Engineer: The target is a DUF736 domain-containing protein: MATIGTFTQTDTGFSGDITTLTINAEKVSIVMVDDGTHENAPTHRVYLGKAEIGAGWAKVSTEKREYLSVKIDDPSLPAPLYARLFADEGGRTHSLIWSRTEDRSSNRSAGARPGRRRQG

The starting nanobody, numbered sequentially, is: QVQLVESGGGMVQPGGSLRLSCAASGFPFHLFDLSWVRRAPGKGPEWVSTIRFVEGTTNYADSVKGRFTISRDNAKNTLYLQMNSLKPEDTALYYCAASGLGSAPLHWGQGTQVTVSS

Co-folded model of the target and the binder:
């Protein structure tokens, strides 16, 4: 698990940076979208400048915490980057948290059992 | 341009009821968490209640639980606070606030005065 970015609220969503060993993206914007006519439609789109590089889905964790599930996928990436955006303590900033997808806990929420849901 | 405008405040006797409204514009209301915060004379701000946009979950301060009900109408971009069994200690300037995903409030209204006269 790693913090790969720090974001602050804006009128249209969030703005911040993403930094890993190979990624150094500044002025990344996560922008609210009002086209959610479908249950699975994204609530946000992710931009670097004018380039759309991903999307986000607002969710609640099993611990009842709100977060944004973020997918970044761009032709320069060998695979999509998945991370979660959580408010930091005090709510003034948000941290973008990445974990390795081979982790059993991070695979459970992505519809890993498509024919069966854990309802109730 | 973002606006939050509270209304419905006034003077009421102890045990009475009021319904506050907060009309919102200039932002995607349905994607924000919404809160009521109050400021009594000579005191700092006190959180009253929050309603989340994800799942519509509501939370209340202990001092108002069971007496106050928060609700939202996304079609009308309006936040409400139904206040019942009002007490003199509920006298305050009541603000609505909007925030993203567990954040501190980003937008505030100007407030509406509630006075519970003993």
């Amino acid at each position: 698990m790693a913090t790969i970015g720090t974001f602050t609220q804006t009128d249209t969503g969030f703005s911040g940076d993403i930094t890993t060993l190979t990624i150094n993206a500044e002025k990344v914007s996560i922008v609210m979208v009002d086209d959610g006519t479908h249950e699975n439609a994204p609530t946000h789109r992710v931009y670097l400048g004018k380039a759309e590089i991903g999307a986000g889905w607002a969710k609640v964790s099993t611990e009842k915490r709100e977060y944004l599930s973020v997918k970044i996928d761009d032709p320069s990436l060998p695979a999509p980057l998945y991370a979660r955006l959580f408010a930091d303590e005090g709510g003034r900033t948000h941290s973008l948290i990445w974990s390795r997808t081979e982790d059993r806990s991070s695979n459970r929420s992505a519809g890993a059992r498509p024919g069966r849901r854990r309802q109730g | 341009q973002v606006q939050l405008v509270e209304s419905g405040g006034g003077m009421v006797q102890p045990g009475g009821s009021l319904r506050l409204s907060c009309a919102a514009s200039g932002f995607p209301f349905h994607l924000f968490d919404l809160s009521w915060v109050r400021r009594a004379p000579g005191k700092g701000p006190e959180w009253v209640s929050t309603i989340r946009f994800v799942e519509g979950t509501t939370n209340y301060a202990d001092s108002v639980k069971g007496r106050f009900t928060i609700s939202r109408d996304n079609a009308k971009n309006t936040l409400y606070l139904q206040m019942n069994s009002l007490k003199p200690e509920d006298t305050a300037l009541y603000y609505c606030a909007a925030s993203g995903l567990g954040s501190a409030p980003l937008h505030w209204g100007q407030g509406t005065q509630v006075t519970v006269s003993s």

Analyst: All structures and outcomes here come from computational prediction, not from measurement.

Engineer: What does Ser99Thr/Leu106Val do in the binder's CDR3? Ser99 grazes target Gln9, and Leu106 rests against it.

Analyst: Predicted binding is much weaker, and the nanobody has no reliable placement. Two beta-branched side chains may distort the loop, but their effects can't be separated.

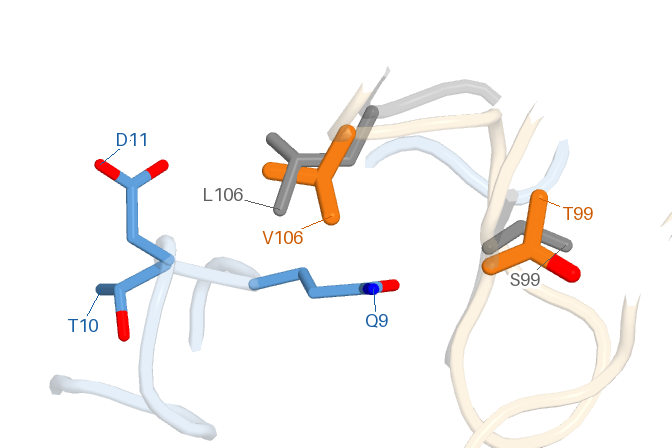
Ser99Thr/Leu106Val near target Gln9, Thr10 and Asp11, with old side chains gray, new ones orange and target residues blue. These views use one predicted model apiece and draw its polar contacts as dashes; the discussion ignores those that don't recur across predictions.

Engineer: And Leu31Val/Arg52Tyr? In CDR1, Leu31 touches target Met32 and Thr43. In CDR2, Arg52 lies against target Glu66 and hydrogen-bonds to Lys64's backbone.

Analyst: The pair is expected to reduce affinity. Val31 keeps only Met32, and Tyr52 only Glu66. New contacts from binder Phe53 and Val54 apparently don't compensate.

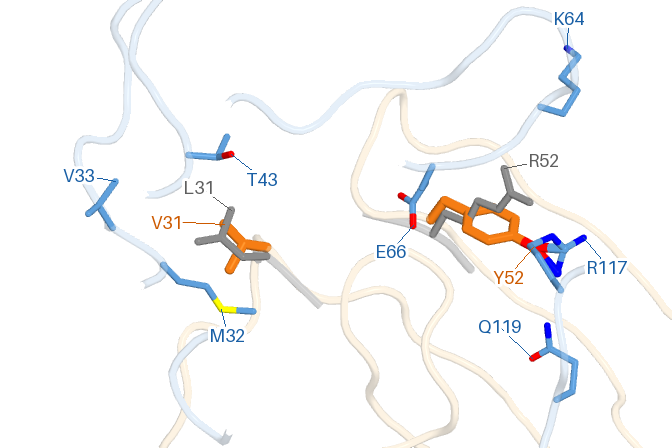
Leu31Val/Arg52Tyr with target Met32, Thr43, Lys64 and Glu66.

Engineer: In CDR2, Phe53 meets target Ala58, while Val54 spans Ala58, Lys59 and Val60. What about Phe53Glu/Val54Asp?

Analyst: Modelled binding is far weaker, with no dependable pose. Two carboxylates probably suit this largely nonpolar patch poorly, especially near target Glu66.

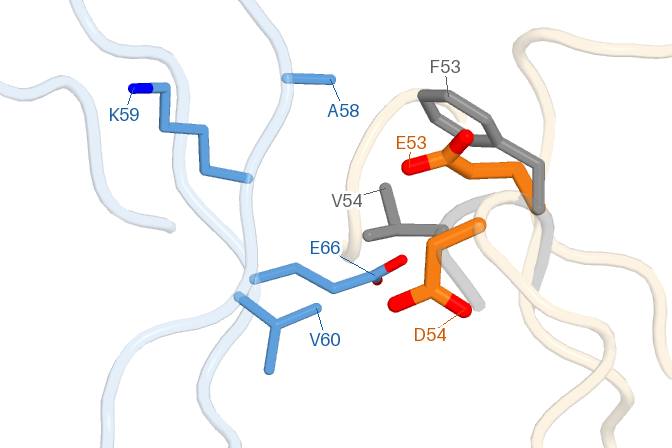
Phe53Glu/Val54Asp laid onto the baseline pose, with target Ala58, Lys59, Val60 and Glu66.

Engineer: CDR2's Thr57 has no consistent target contact. How does Thr57Tyr fare?

Analyst: Predicted binding is essentially unchanged. The ring reaches target Val60, perhaps too peripheral a contact to matter here.

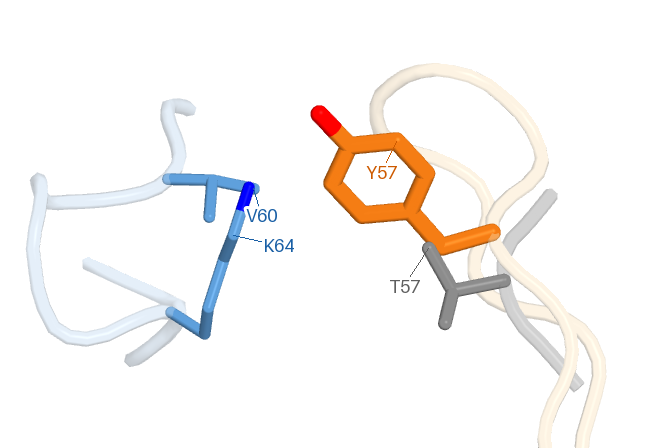
Thr57Tyr with target Val60 and Lys64.

Engineer: What about Phe53Gly, removing the ring that sits on target Ala58?

Analyst: Expected affinity stays about level. Glycine only brushes target Glu66, so the ring seems dispensable.

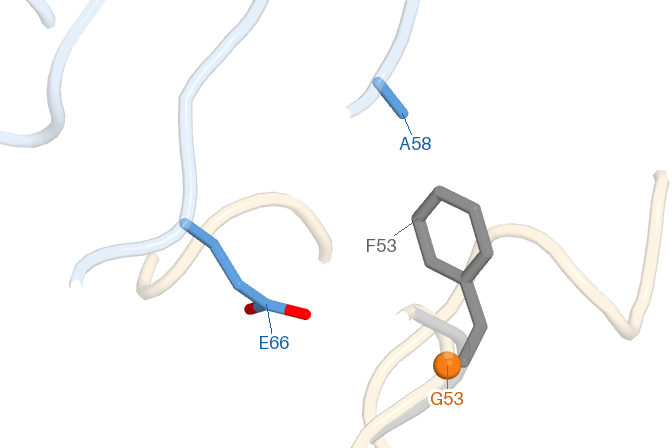
Phe53Gly with target Ala58 and Glu66.

Engineer: And Leu31Val alone, where leucine touches target Met32 and Thr43?

Analyst: Binding is predicted to be weaker. Valine keeps Met32 but loses Thr43, which binder Phe53 now touches. Leucine's extra reach probably matters.

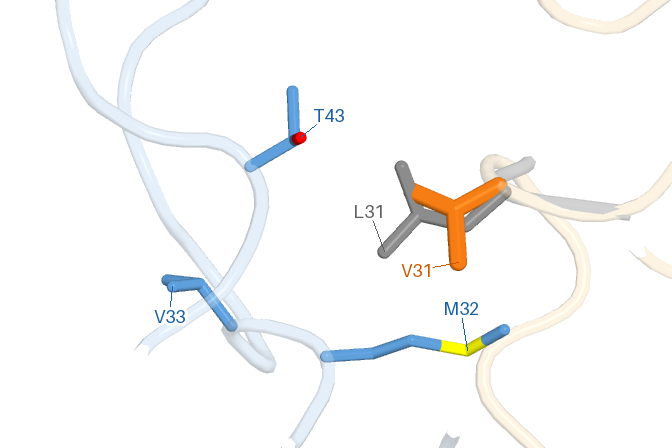
Leu31Val with target Met32, Val33 and Thr43.

Engineer: What does Phe53Val do in place of the ring against target Ala58?

Analyst: It makes little difference to predicted binding, so the starting design remains the baseline. Binder Val53 and Val54 form backbone hydrogen bonds to target Glu66, while binder Leu101 leaves target Phe14. These shifts may cancel.

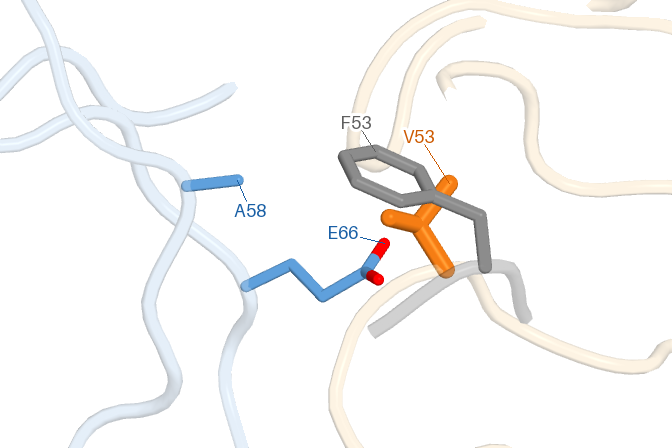
Phe53Val with target Ala58 and Glu66.

Engineer: CDR3's Gly100 hydrogen-bonds through its backbone to target Gln9. What happens with Gly100Gln?

Analyst: Predicted binding is stronger, and this becomes the baseline. Glutamine hydrogen-bonds to target Gln9 and Thr10's backbone, and nestles against Phe14 and Met32. Filling that space with a bonding amide likely outweighs the contacts lost at target Asp34 and His94.

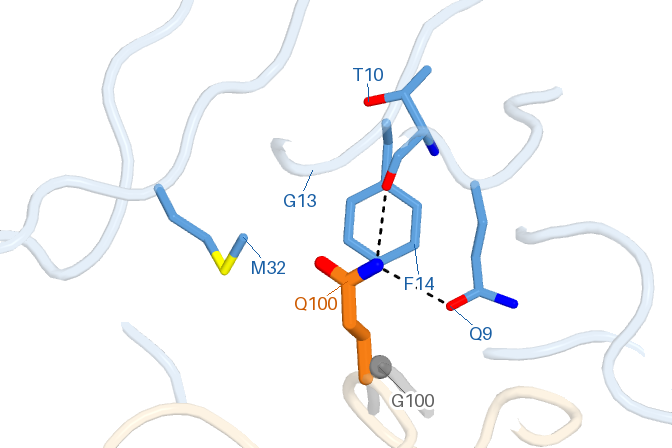
Gly100Gln with target Gln9, Thr10, Gly13, Phe14 and Met32.

Engineer: How about Phe53Arg/Ser103Thr? Phe53 now touches target Thr43 and Ala58, and CDR3's Ser103 hydrogen-bonds to target Gln9.

Analyst: This is expected to reduce affinity sharply. No trustworthy pose emerges, so contacts can't show whether the new charge, the added methyl or both are responsible.

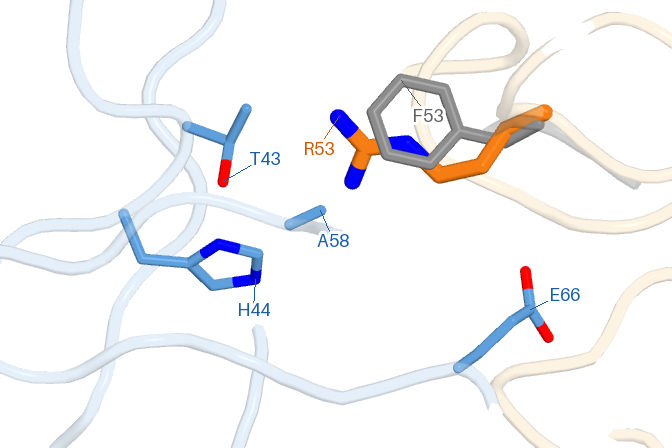
Phe53Arg laid onto the baseline pose, with target Thr43, His44, Ala58 and Glu66.

Engineer: And Leu101Val/Ala104Asn in CDR3? Leu101 contacts target Phe14 and Leu68, with a backbone bond to His94. Ala104's backbone bonds to target Gln9 and Gly91.

Analyst: Computed binding is comparable, and the baseline stays. Val101 sits against target Glu66, Tyr67 and Leu68, while Asn104 bonds to target Gly90's backbone and touches Gly91. It looks like an even trade.

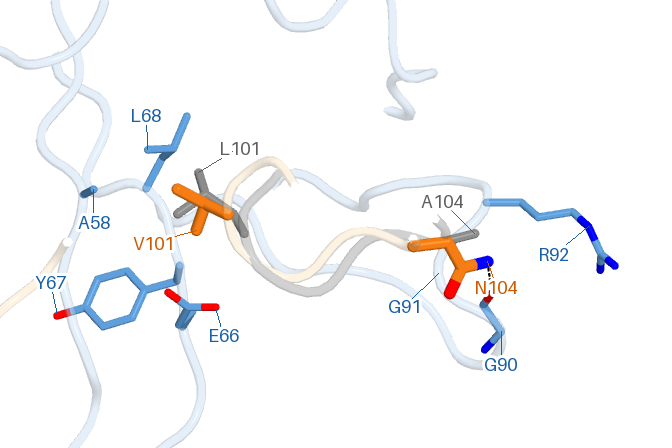
Leu101Val/Ala104Asn with target Glu66, Tyr67, Leu68, Gly90 and Gly91.

Engineer: What of Leu31Val/Gly102Lys? Leu31 covers target Met32 and Thr43, and CDR3's Gly102 makes a backbone bond to target Glu66.

Analyst: Much weaker binding is predicted. Lys102 merely skims target Glu66, Ala87 and Gly91, Val31 shifts to Thr43 and Ala58, and binder Gln100 loses its bonds to Gln9 and Thr10. Lysine may displace the loop, though Leu31Val was already unfavorable alone.

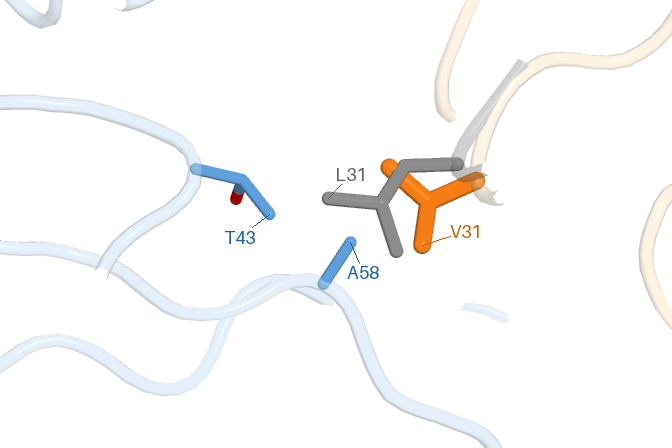
Leu31Val with target Thr43 and Ala58, the old binder laid onto the new pose.

Engineer: CDR1's Asp33 sits near target Glu66, another negative charge. What does Asp33Arg do?

Analyst: It greatly reduces expected affinity. Arginine hardly reaches Glu66, and binder Leu31, Arg52 and Val54 lose packing against target Met32, Glu66 and Ala58, respectively. Its bulk probably unsettles its neighbors despite the complementary charge.

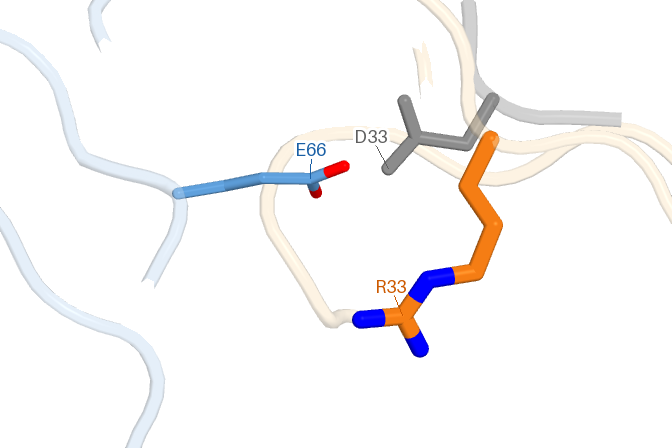
Asp33Arg with target Glu66.

Engineer: And Phe53Leu/Thr57Tyr? Phe53 lies against target Thr43 and Ala58, while Thr57 has no lasting target partner.

Analyst: Together they are expected to enhance affinity, and both join the baseline. Leu53 keeps Ala58, and Tyr57 makes no persistent contact in this design. The contacts don't explain the gain.

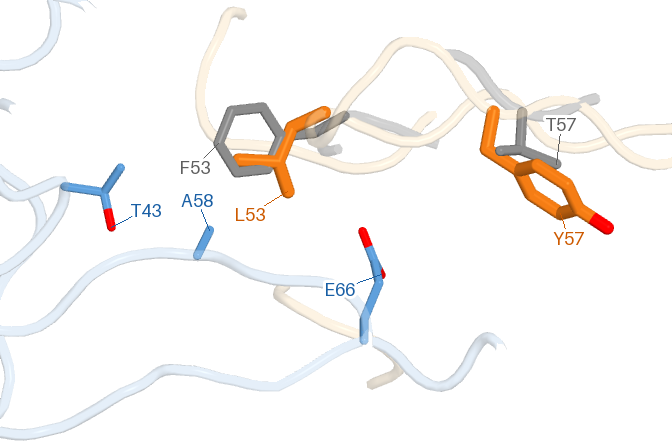
Phe53Leu/Thr57Tyr with target Thr43, Ala58 and Glu66.

Engineer: Binder Arg52 still bonds to target Lys64's backbone and leans on Glu66. What about Arg52Ser?

Analyst: Modelled binding is stronger, making this the baseline. Serine hydrogen-bonds directly to Glu66. A small hydroxyl side chain may fit beside that carboxylate better than a bulky one.

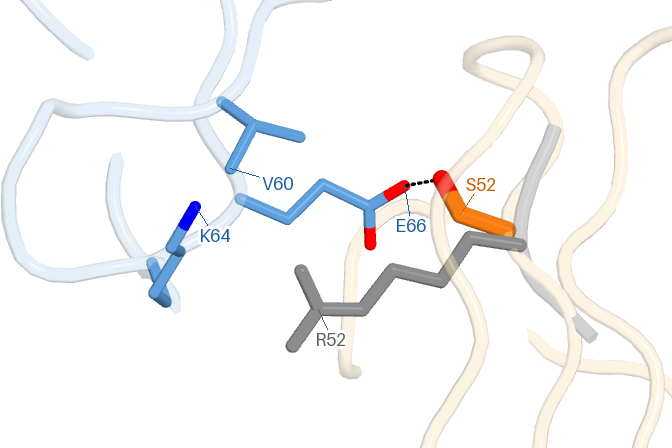
Arg52Ser with target Val60, Lys64 and Glu66.

Engineer: How does Leu101Thr fare? Leucine now touches target Phe14, Glu66 and Leu68, with its backbone bonded to His94.

Analyst: Predicted binding is far weaker. Threonine trades Phe14 for target Tyr67, binder Gln100 loses target Gly13 and Phe14, and binder Gly102 loses its Glu66 bond. Similarly sized valine was tolerated alongside Ala104Asn, so polarity in a hydrophobic patch is the likelier problem.

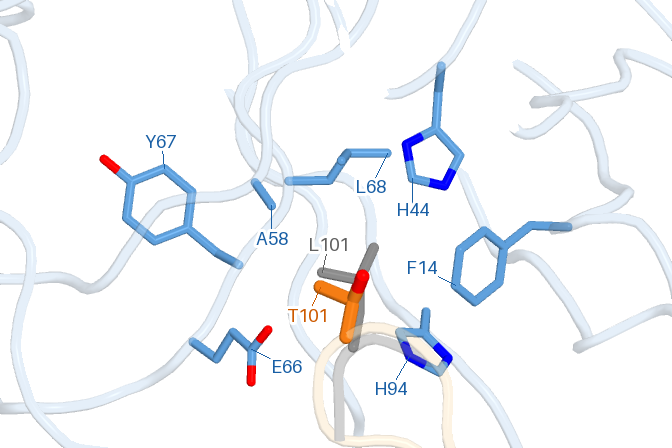
Leu101Thr with target Phe14, Glu66, Tyr67, Leu68 and His94.

Engineer: And Tyr57Thr/Gln100Leu? Tyr57 now touches target Val60. Gln100 contacts target Phe14 and bonds to Gln9 and the backbones of Thr10 and Gly13.

Analyst: Expected affinity falls steeply. Thr57 still touches Val60, and Leu100 occupies glutamine's site without its hydrogen bonds. Losing those is a plausible cause, though the reversion may contribute.

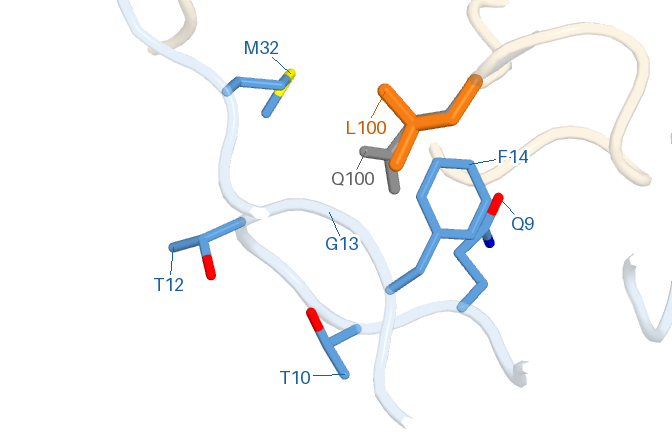
Gln100Leu with target Gln9, Thr10, Gly13, Phe14 and Met32.

Engineer: What about Ser103Thr alone, where serine hydrogen-bonds to target Gln9?

Analyst: Computed binding is weaker. Threonine keeps that bond and presses against target Gln9 and His94, but binder Gln100 loses target Phe14, and binder Gly102 and Ala104 lose backbone bonds to Glu66 and Gln9. The methyl probably nudges the loop aside.

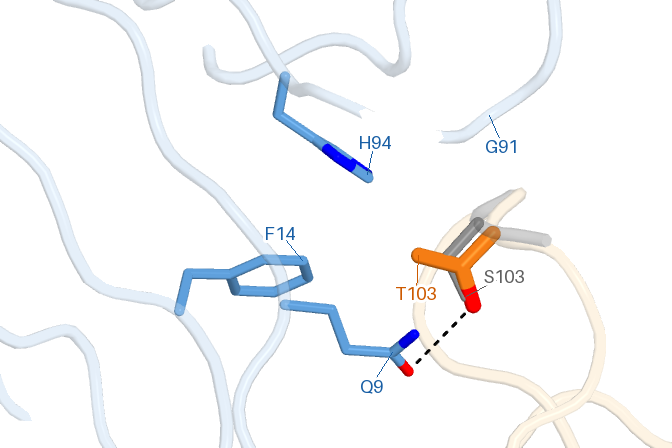
Ser103Thr with target Gln9, Phe14, Gly91 and His94.

Engineer: Which design is best overall?

Analyst: Arg52Ser/Phe53Leu/Thr57Tyr/Gly100Gln, with a confidently modelled interface and much stronger predicted binding than the start: QVQLVESGGGMVQPGGSLRLSCAASGFPFHLFDLSWVRRAPGKGPEWVSTISLVEGYTNYADSVKGRFTISRDNAKNTLYLQMNSLKPEDTALYYCAASQLGSAPLHWGQGTQVTVSS

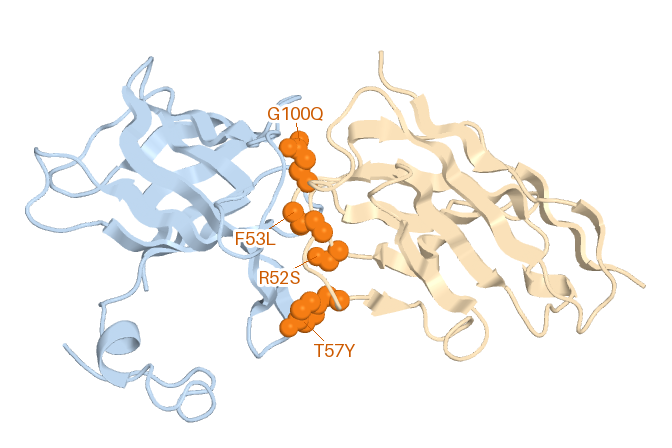
The final complex, with the target pale blue, the binder pale orange and mutated side chains as orange spheres.

Engineer: What does this target want from a binder?

Analyst: In CDR3, the predictions favor a hydrogen-bonding glutamine at 100 for target Gln9, Thr10 and Gly13, and a hydrophobic residue at 101 for target Phe14 and Leu68. Small Gly102 and Ser103 appear to preserve the loop's backbone bonds.

Elsewhere they favor binder Leu31 across target Met32 and Thr43, a small polar Ser52 beside target Glu66, and nonpolar Val54 along target Ala58 to Val60. Binder position 53 tolerates several uncharged residues, with leucine favored when paired with Tyr57.

They argue against arginine at 33, valine at 31 and threonine at 101 or 103. From paired mutations only, they also disfavor charges at 53, 54 or 102, leucine at 100, and Ser99Thr/Leu106Val.